# Side-chain replacements in a minibinder against UPF0235 protein I862_03615

The target was UPF0235 protein I862_03615, from Alphaproteobacteria. Its binding site spanned several β-strands, adjoining loops and the C-terminal tail, mixing charged side chains with exposed hydrophobic ones.

Target sequence: MPKNFLKISVKVSPQSKNDEVLEFLQDMDSRYFMRVRVKAPPQGGEANEAVIKLLSKYFDLAKSNIEIILGAASKQKVIRIVDFSDEIIVKKVQKNLFT

Starting minibinder, 94 residues: ESFEDIDLDELLTNPRARERYFRRLYRVLEGDGDTLEEVLDSAVRYLARERSDVRGARRFLEYFYAYLIFEGDDDDDEDDAIRRIFEKLLRAIQ

This is the structural model for those sequences.
């Protein structure tokens, strides 16, 4: 059993200039949202692999702990992460659009 | 489409009411990008000043931003434009 898990709604922009996380937000219902860019083309396998690699680096988390559970063929995906550092989540999540 | 009908307490506590309200608002805005900022400015002025609820107005904006970006099918440039509008409005209610 994993220690913890988290679901993130991720909007992916393929064929971008670089691989980057643009926003990581939490709403009033404690749901997590993320906008990302990847250089990879929109073909599901390449963009998906790039997203998993990007989030692995972003969360300091092994790729095997990151899974696209919905929307593999869509730019709007649901990604589950497990065994993550709570401190990294708190540090990375944006509580305000300006701070 | 009256912002006087906004029940902020229900929107903040009832996800179904929130979804229905946001879907209705989105339909009004879909056909005219120029009205997005105007409509939201009216809503936040109502919440912040008429209801004296700056925190609620801020939460309304943040939640609707998430709805627009993640329920919408807009491209990256459009999402960036939406973000700038919300940043401007959030700054104005501080």
């Amino acid at each position: 059993m994993p220690k913890n898990f988290l679901k993130i709604s991720v909007k992916v922009s393929p064929q971008s200039k670089n691989d980057e996380v643009l926003e990581f937000l939490q709403d009033m219902d404690s749901r997590y949202f993320m906008r990302v860019r990847v250089k990879a083309p929109p073909q599901g396998g390449e963009a998906n692999e790039a997203v998993i690699k990007l989030l692995s680096k972003y969360f300091d988390l092994a790729k095997s702990n990151i899974e696209i559970i919905l929307g593999a063929a869509s730019k709007q995906k649901v990604i589950r992460i497990v065994d993550f550092s709570d401190e990294i989540i708190v540090k990375k999540v944006q509580k305000n659009l300006f701070t | 489409e009256s912002f006087e009908d906004i029940d902020l307490d229900e929107l903040l506590t009832n996800p179904r009411a929130r979804e229905r309200y946001f879907r209705r608002l989105y339909r009004v805005l879909e056909g005219d990008g120029d009205t997005l900022e105007e409509v939201l400015d009216s809503a936040v002025r109502y919440l912040a000043r008429e209801r004296s609820d700056v925190r609620g107005a801020r939460r309304f904006l943040e939640y609707f931003y998430a709805y627009l970006i993640f329920e919408g099918d807009d491209d990256d440039d459009e999402d960036d434009a939406i973000r700038r509008i919300f940043e401007k409005l959030l700054r104005a209610i501080q």

All structures and binding outcomes described here were computed, and none was measured.

The starting binder met the target mainly through helices 4 and 5 and the loop between them. Each candidate made several replacements in the binder, always starting from the best design so far.

## 1. Positions 15 and 60

The first candidate had serine in place of Pro15, which grazed target Asp29 from helix 2, and leucine in place of Phe60, which made no steady target contact from helix 4. Predicted binding was much stronger, and both replacements were carried forward.

Leu60 now packed against target Met28, as did binder Arg18, while Ser15 still only grazed Asp29. Leucine may have fitted the methionine better than a rigid ring did, although the two replacements were not tested separately.

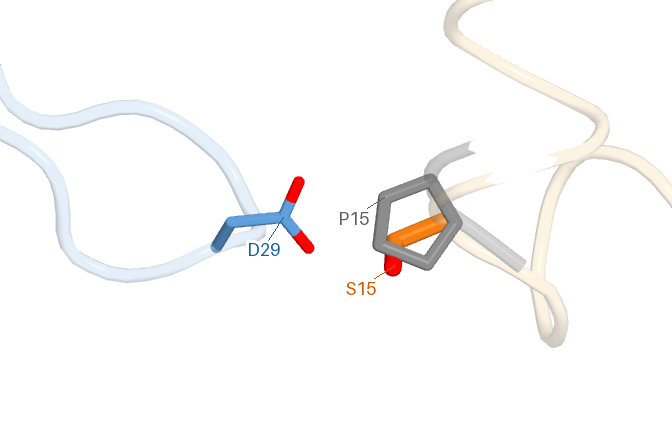
Serine in place of Pro15 near target Asp29, with the old side chain gray, the new one orange and the target blue. In every panel, a dashed line is a polar contact in that particular model; the discussion ignores those that don't recur across predictions.

## 2. Positions 18, 71 and 83

Isoleucine was put in place of Arg18, glutamine in place of Glu71 and histidine in place of Arg83. The arginines had formed salt bridges with target Asp29 and Glu23, respectively, and Glu71 had brushed target Gln76. The combination was predicted to diminish binding greatly and was dropped. No reliable pose emerged, plausibly because two target carboxylates had lost their positive partners.

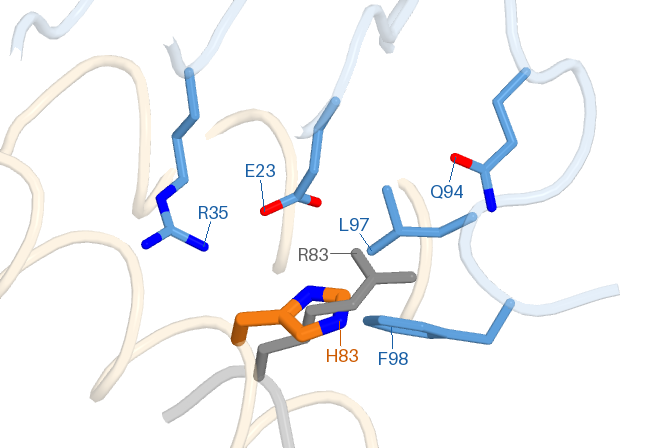
Histidine in place of Arg83, with target Glu23, Leu97 and Phe98.

## 3. Positions 18, 83 and 86

This candidate carried glutamine in place of Arg18 and isoleucine in place of both Arg83 and Phe86. The arginines had paired with target Asp29 and Glu23, and both Arg83 and Phe86 had rested against target Phe98. Predicted binding was far weaker, so nothing was retained. The complex could not be modelled confidently, but neutral side chains could not have preserved either salt bridge.

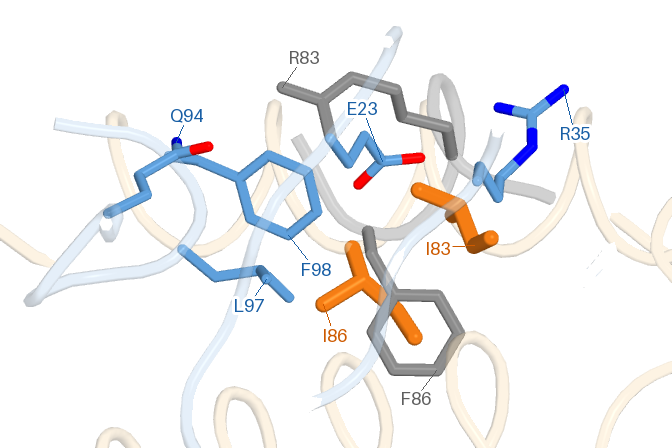
Isoleucines in place of Arg83 and Phe86, with target Glu23 and Phe98.

## 4. Positions 11, 63 and 80

Histidine stood in place of Leu11, tryptophan in place of Tyr63 and asparagine in place of Asp80. Leu11 had grazed target Met28, Tyr63 had lain against target Asp27 and Met28 while hydrogen-bonding to Arg31, and Asp80 had bridged target Arg35 and Arg37.

The candidate was discarded with much weaker predicted binding and an uncertain pose. Crowding by tryptophan or loss of the aspartate's charge could each have contributed.

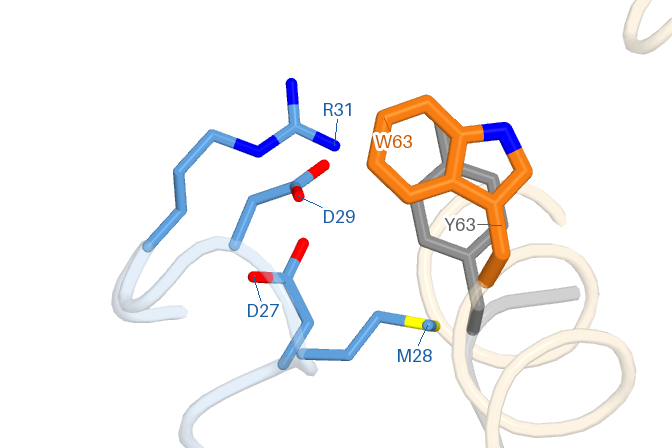
Tryptophan in place of Tyr63, with target Asp27, Met28 and Arg31.

## 5. Positions 11, 73 and 87

Tyrosine went in place of Leu11, at the edge of target Met28, and tryptophan in place of both Asp73 and Glu87. Asp73 had held target Lys75 by a salt bridge and a backbone hydrogen bond, and Glu87 had leaned on target Phe98. These replacements were predicted to diminish binding sharply and were not kept. Without a dependable pose, the added bulk and lost salt bridge remained only possible causes.

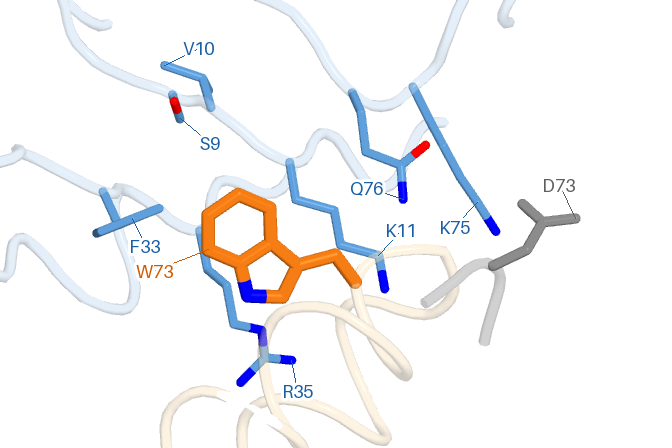
Tryptophan in place of Asp73, with target Lys11, Lys75 and Gln76.

## 6. Positions 72, 75 and 87

The binder received serine in place of Gly72, lysine in place of Asp75 and histidine in place of Glu87. Gly72 had made backbone hydrogen bonds to target Lys11 and Gln76, Asp75 had skimmed target Lys75, and Glu87 had touched target Phe98. Predicted binding was weaker, and the candidate was set aside.

His87 still reached Phe98, but neither new loop residue held a steady contact. Binder Asp73 also lost its salt bridge and Asp74 its backbone bond to target Lys11, suggesting that the loop had rearranged.

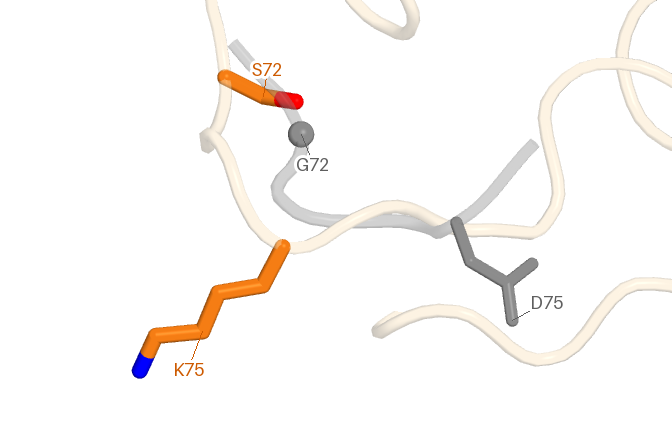
Serine in place of Gly72 and lysine in place of Asp75.

## 7. Positions 18, 73 and 74

Glutamate was tried in place of Arg18, lysine in place of Asp73 and serine in place of Asp74. The first two had formed salt bridges with target Asp29 and Lys75, and Asp74 had made backbone bonds to target Lys11 and Lys75. Much weaker predicted binding ruled the candidate out. Its pose was unresolved, but turning two complementary pairs into like-charged ones probably introduced repulsion.

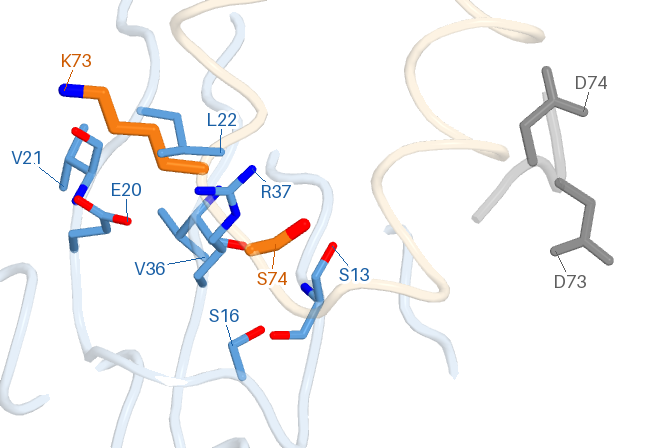
Serine in place of Asp74 and lysine in place of Asp73, with target Ser13 and Arg37.

## 8. Positions 58, 71 and 83

This candidate had glutamate in place of Arg58, arginine in place of Glu71 and phenylalanine in place of Arg83. Arg58 and Glu71 had only brushed target Thr99 and Gln76, whereas Arg83 had paired with target Glu23. The set was predicted to diminish binding greatly and was abandoned. No trustworthy pose was found. Loss of the Glu23 salt bridge was again a possible cause, though it was never isolated.

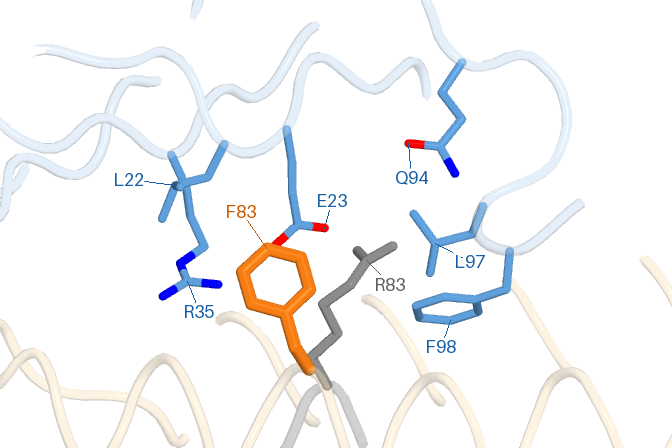
Phenylalanine in place of Arg83, with target Glu23, Leu97 and Phe98.

## 9. Positions 56, 58 and 62

Helix 4 received aspartate in place of Gly56, glutamate in place of Arg58 and glutamine in place of Glu62. Gly56 had lacked a steady contact, Arg58 had grazed target Thr99, and Glu62 had packed against target Leu97 and bonded to its backbone. Predicted binding was stronger, making this the best design so far.

Gln62 hydrogen-bonded to the backbones of both target Gln26 and Leu97, and binder Leu90 gained contact with Leu97. Asp56 found no steady partner, and Glu58 scarcely reached target Asn96. An amide can both donate and accept hydrogen bonds, which may have suited the exposed backbone, but its share of the gain was unknown.

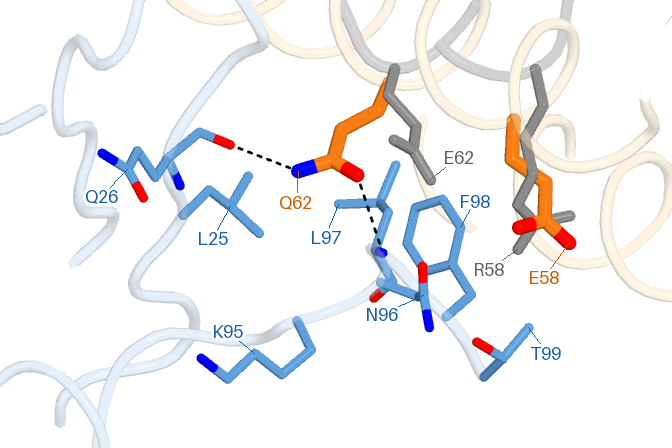
Glutamine in place of Glu62 and glutamate in place of Arg58, with target Gln26, Asn96 and Leu97.

## 10. Positions 62, 72 and 73

Glutamate returned in place of Gln62, the partner of target Gln26 and Leu97, with histidine in place of Gly72 and alanine in place of Asp73. Gly72 had made a backbone bond to target Gln76, and Asp73 had paired with target Lys75. Predicted binding became far weaker, and the replacements were dropped.

Glu62 kept the bond to Leu97 but not to Gln26, and His72 had no steady contact. Ala73 made a backbone bond to target Lys11 but could not form the salt bridge. Several lost polar contacts probably added up.

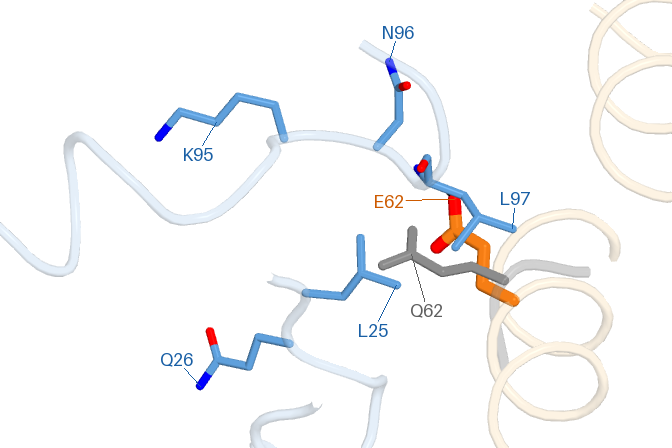
Glutamate in place of Gln62, with target Gln26 and Leu97.

## 11. Positions 58 and 79

Arginine was restored in place of Glu58, which had lightly touched target Asn96, and asparagine put in place of Asp79, the salt-bridge partner of target Lys11. The pair was predicted to diminish binding severely and was rejected. The pose was uncertain. Since earlier designs had tolerated Arg58, losing the charge at position 79 seemed the likelier cause.

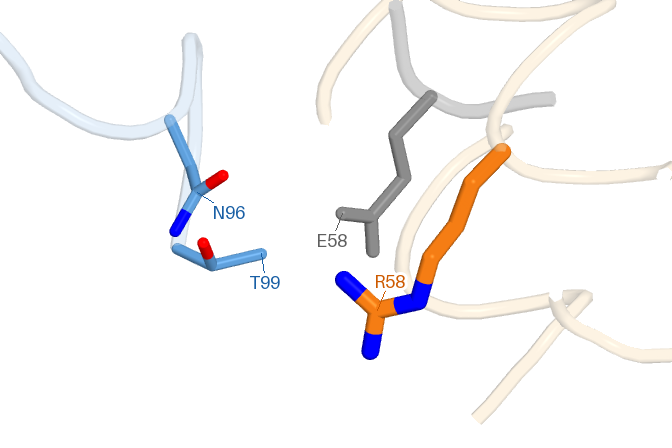
Arginine in place of Glu58, with target Asn96 and Thr99.

## 12. Positions 5, 63 and 66

The binder took glycine in place of Asp5, serine in place of Tyr63 and isoleucine in place of Ala66. Asp5 had made no steady contact, Tyr63 had covered target Asp27 and Met28, and Ala66 had touched target Phe33. Together they were predicted to boost binding, and all three were carried forward.

Ile66 reached target Leu25 and Asp27 as well as Phe33, while Ser63 packed against Met28 and hydrogen-bonded to its backbone. Binder Ser15 gained a hydrogen bond to target Asp29, and Gly5 remained without a partner. The larger side chain at 66 may have filled hydrophobic space while the smaller one at 63 let the target loop settle.

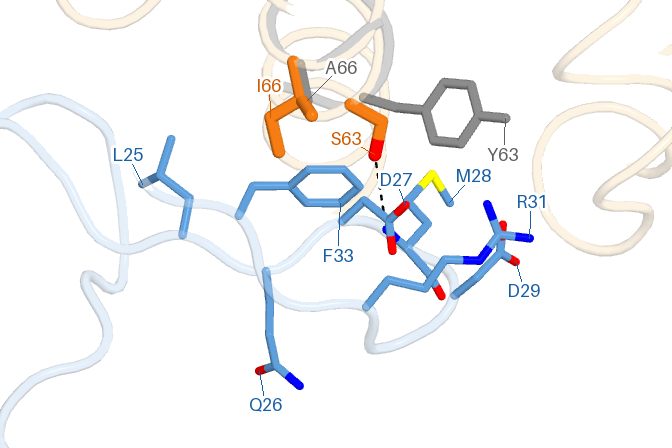
Serine in place of Tyr63 and isoleucine in place of Ala66, with target Leu25, Met28 and Phe33.

## 13. Positions 18, 60 and 70

Lysine stood in place of Arg18, asparagine in place of Leu60 and threonine in place of Phe70. Arg18 and Leu60 had both packed against target Met28, with Arg18 also bridging to Asp29. Phe70 had spanned target Ser9, Val10, Lys11, Phe33 and Gln76.

Predicted binding was much weaker, and the candidate was not kept. No pose was reliable, but small polar residues at 60 and 70 would probably have given up hydrophobic packing at two patches.

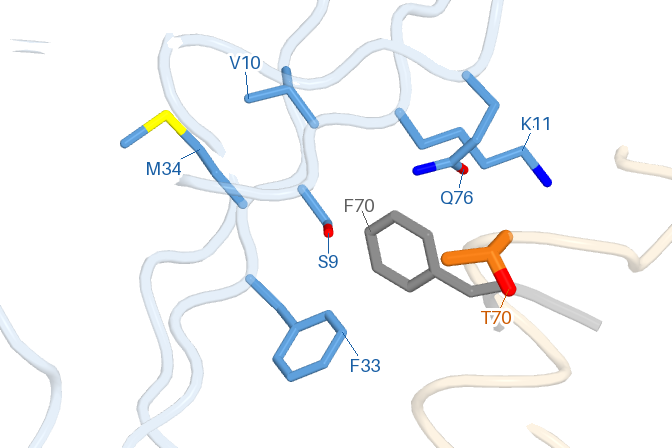
Threonine in place of Phe70, with target Ser9, Lys11, Phe33 and Gln76.

## 14. Positions 74 and 87

Phenylalanine went in place of Asp74, which had rested against target Lys75, and lysine in place of Glu87, which had lain along target Leu97 and Phe98. Predicted binding was essentially unchanged, so the best design so far stood. Phe74 made backbone bonds to target Lys11 and Lys75, and Lys87 kept both packing partners. Neither contact appeared to need an acidic group.

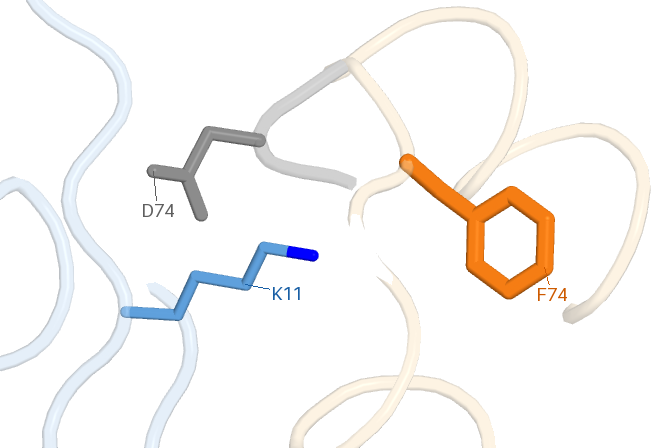
Phenylalanine in place of Asp74, with target Lys11.

## 15. Positions 2 and 87

Lysine was again put in place of Glu87, beside target Leu97 and Phe98, now with asparagine in place of Ser2, which had no steady contact. The pair left predicted binding about the same and was not adopted. Asn2 gained no partner, and Lys87 packed against Leu97 alone. Tolerance of the reversed charge suggested that position 87 acted through the aliphatic part of its side chain.

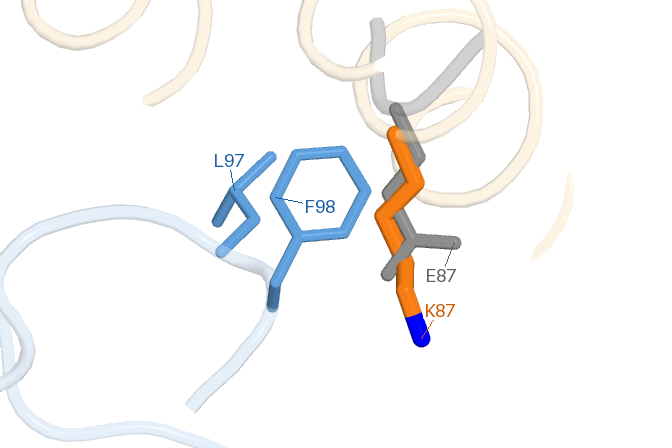
Lysine in place of Glu87, with target Leu97 and Phe98.

## 16. Positions 62, 65 and 76

This candidate had valine in place of Gln62, tryptophan in place of Tyr65 and lysine in place of Asp76. Gln62 had bonded to the backbone of target Gln26, Tyr65 to target Glu23, and Asp76 to target Ser13 while also forming salt bridges with Arg35 and Arg37. Predicted binding was far weaker, and none was retained.

The binder shifted on the target. Val62 only grazed target Asp27 and Phe33, Trp65 lacked the hydrogen bond, and Lys76 held no steady contact. Repulsion between that lysine and the target arginines may have compounded the loss of hydrogen bonds.

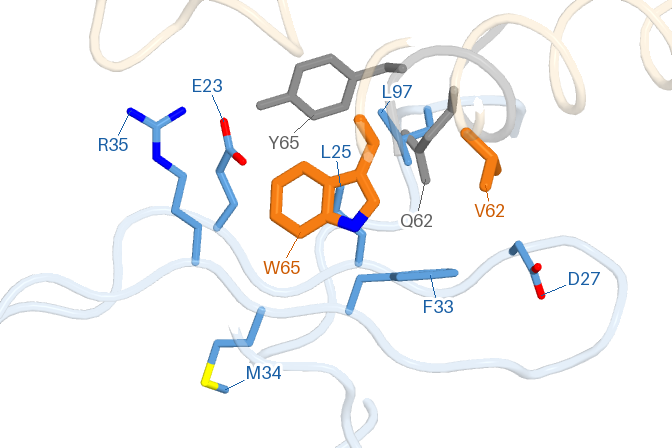
Tryptophan in place of Tyr65 and valine in place of Gln62, with target Glu23, Leu25 and Phe33.

## 17. Positions 65, 66 and 90

Phenylalanine was put in place of Tyr65, and methionine in place of both Ile66 and Leu90. Tyr65 had hydrogen-bonded to target Glu23, Ile66 had touched target Leu25, Asp27 and Phe33, and Leu90 had met target Leu97 and Phe98. The replacements were predicted to diminish binding and were discarded.

Phe65 kept the ring's packing but lacked the hydroxyl for Glu23. Met66 added contact with target Gln26, whereas Met90 lost Phe98. The missing hydrogen bond and reduced packing on the tail may have outweighed the new contacts.

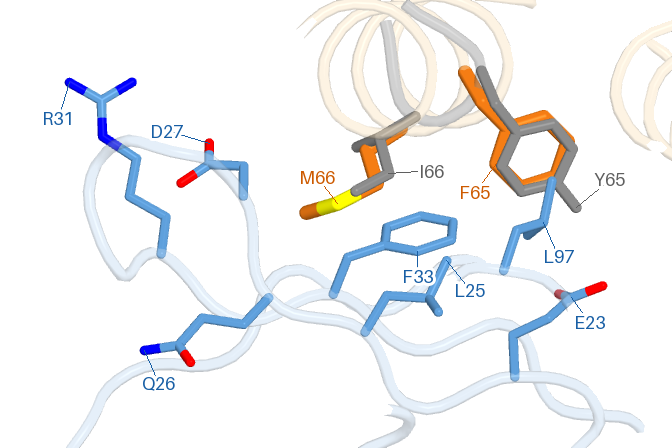
Methionine in place of Ile66 and phenylalanine in place of Tyr65, with target Glu23, Leu25 and Phe33.

## The resulting design and the target's preferences

Candidate 12 was the best overall, with much stronger predicted binding than the starting design. It carried Ser15 and Leu60 from candidate 1, Asp56, Glu58 and Gln62 from candidate 9, and its own Gly5, Ser63 and Ile66. Its interface was modelled with confidence.

Final sequence: ESFEGIDLDELLTNSRARERYFRRLYRVLEGDGDTLEEVLDSAVRYLARERSDVRDAERLLQSFYIYLIFEGDDDDDEDDAIRRIFEKLLRAIQ

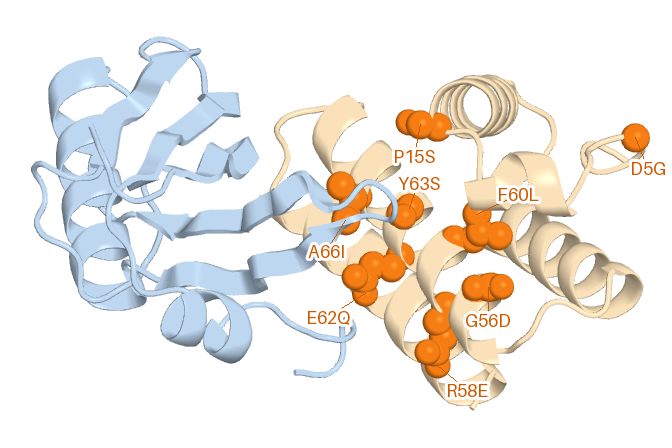
The whole complex, with the target pale blue, the binder pale orange and side chains that differ from the start as orange spheres.

Because replacements came in groups, the preferences of single positions were inferred. The predictions favored a hydrophobic face on binder helix 4, with leucine at 60 against target Met28, isoleucine at 66 over target Leu25 and Phe33, and phenylalanine at 70 across the strands. Leucine at 90, on helix 5, covered target Leu97 and Phe98. Hydrogen-bonding side chains were favored alongside these: glutamine at 62 and serine at 63 for the target backbone, tyrosine at 65 for target Glu23, and serine at 15 for target Asp29.

Around this core, the predictions favored complementary charges: arginines at binder positions 18 and 83 facing target Asp29 and Glu23, aspartates at 76 and 80 facing target Arg35 and Arg37, and aspartate at 79 facing target Lys11. Binder positions 74 and 87 tolerated phenylalanine and lysine, respectively. The predictions argued against neutralizing or reversing the paired charges, replacing the binder's loop glycine at 72, and putting small polar residues at 60 and 70.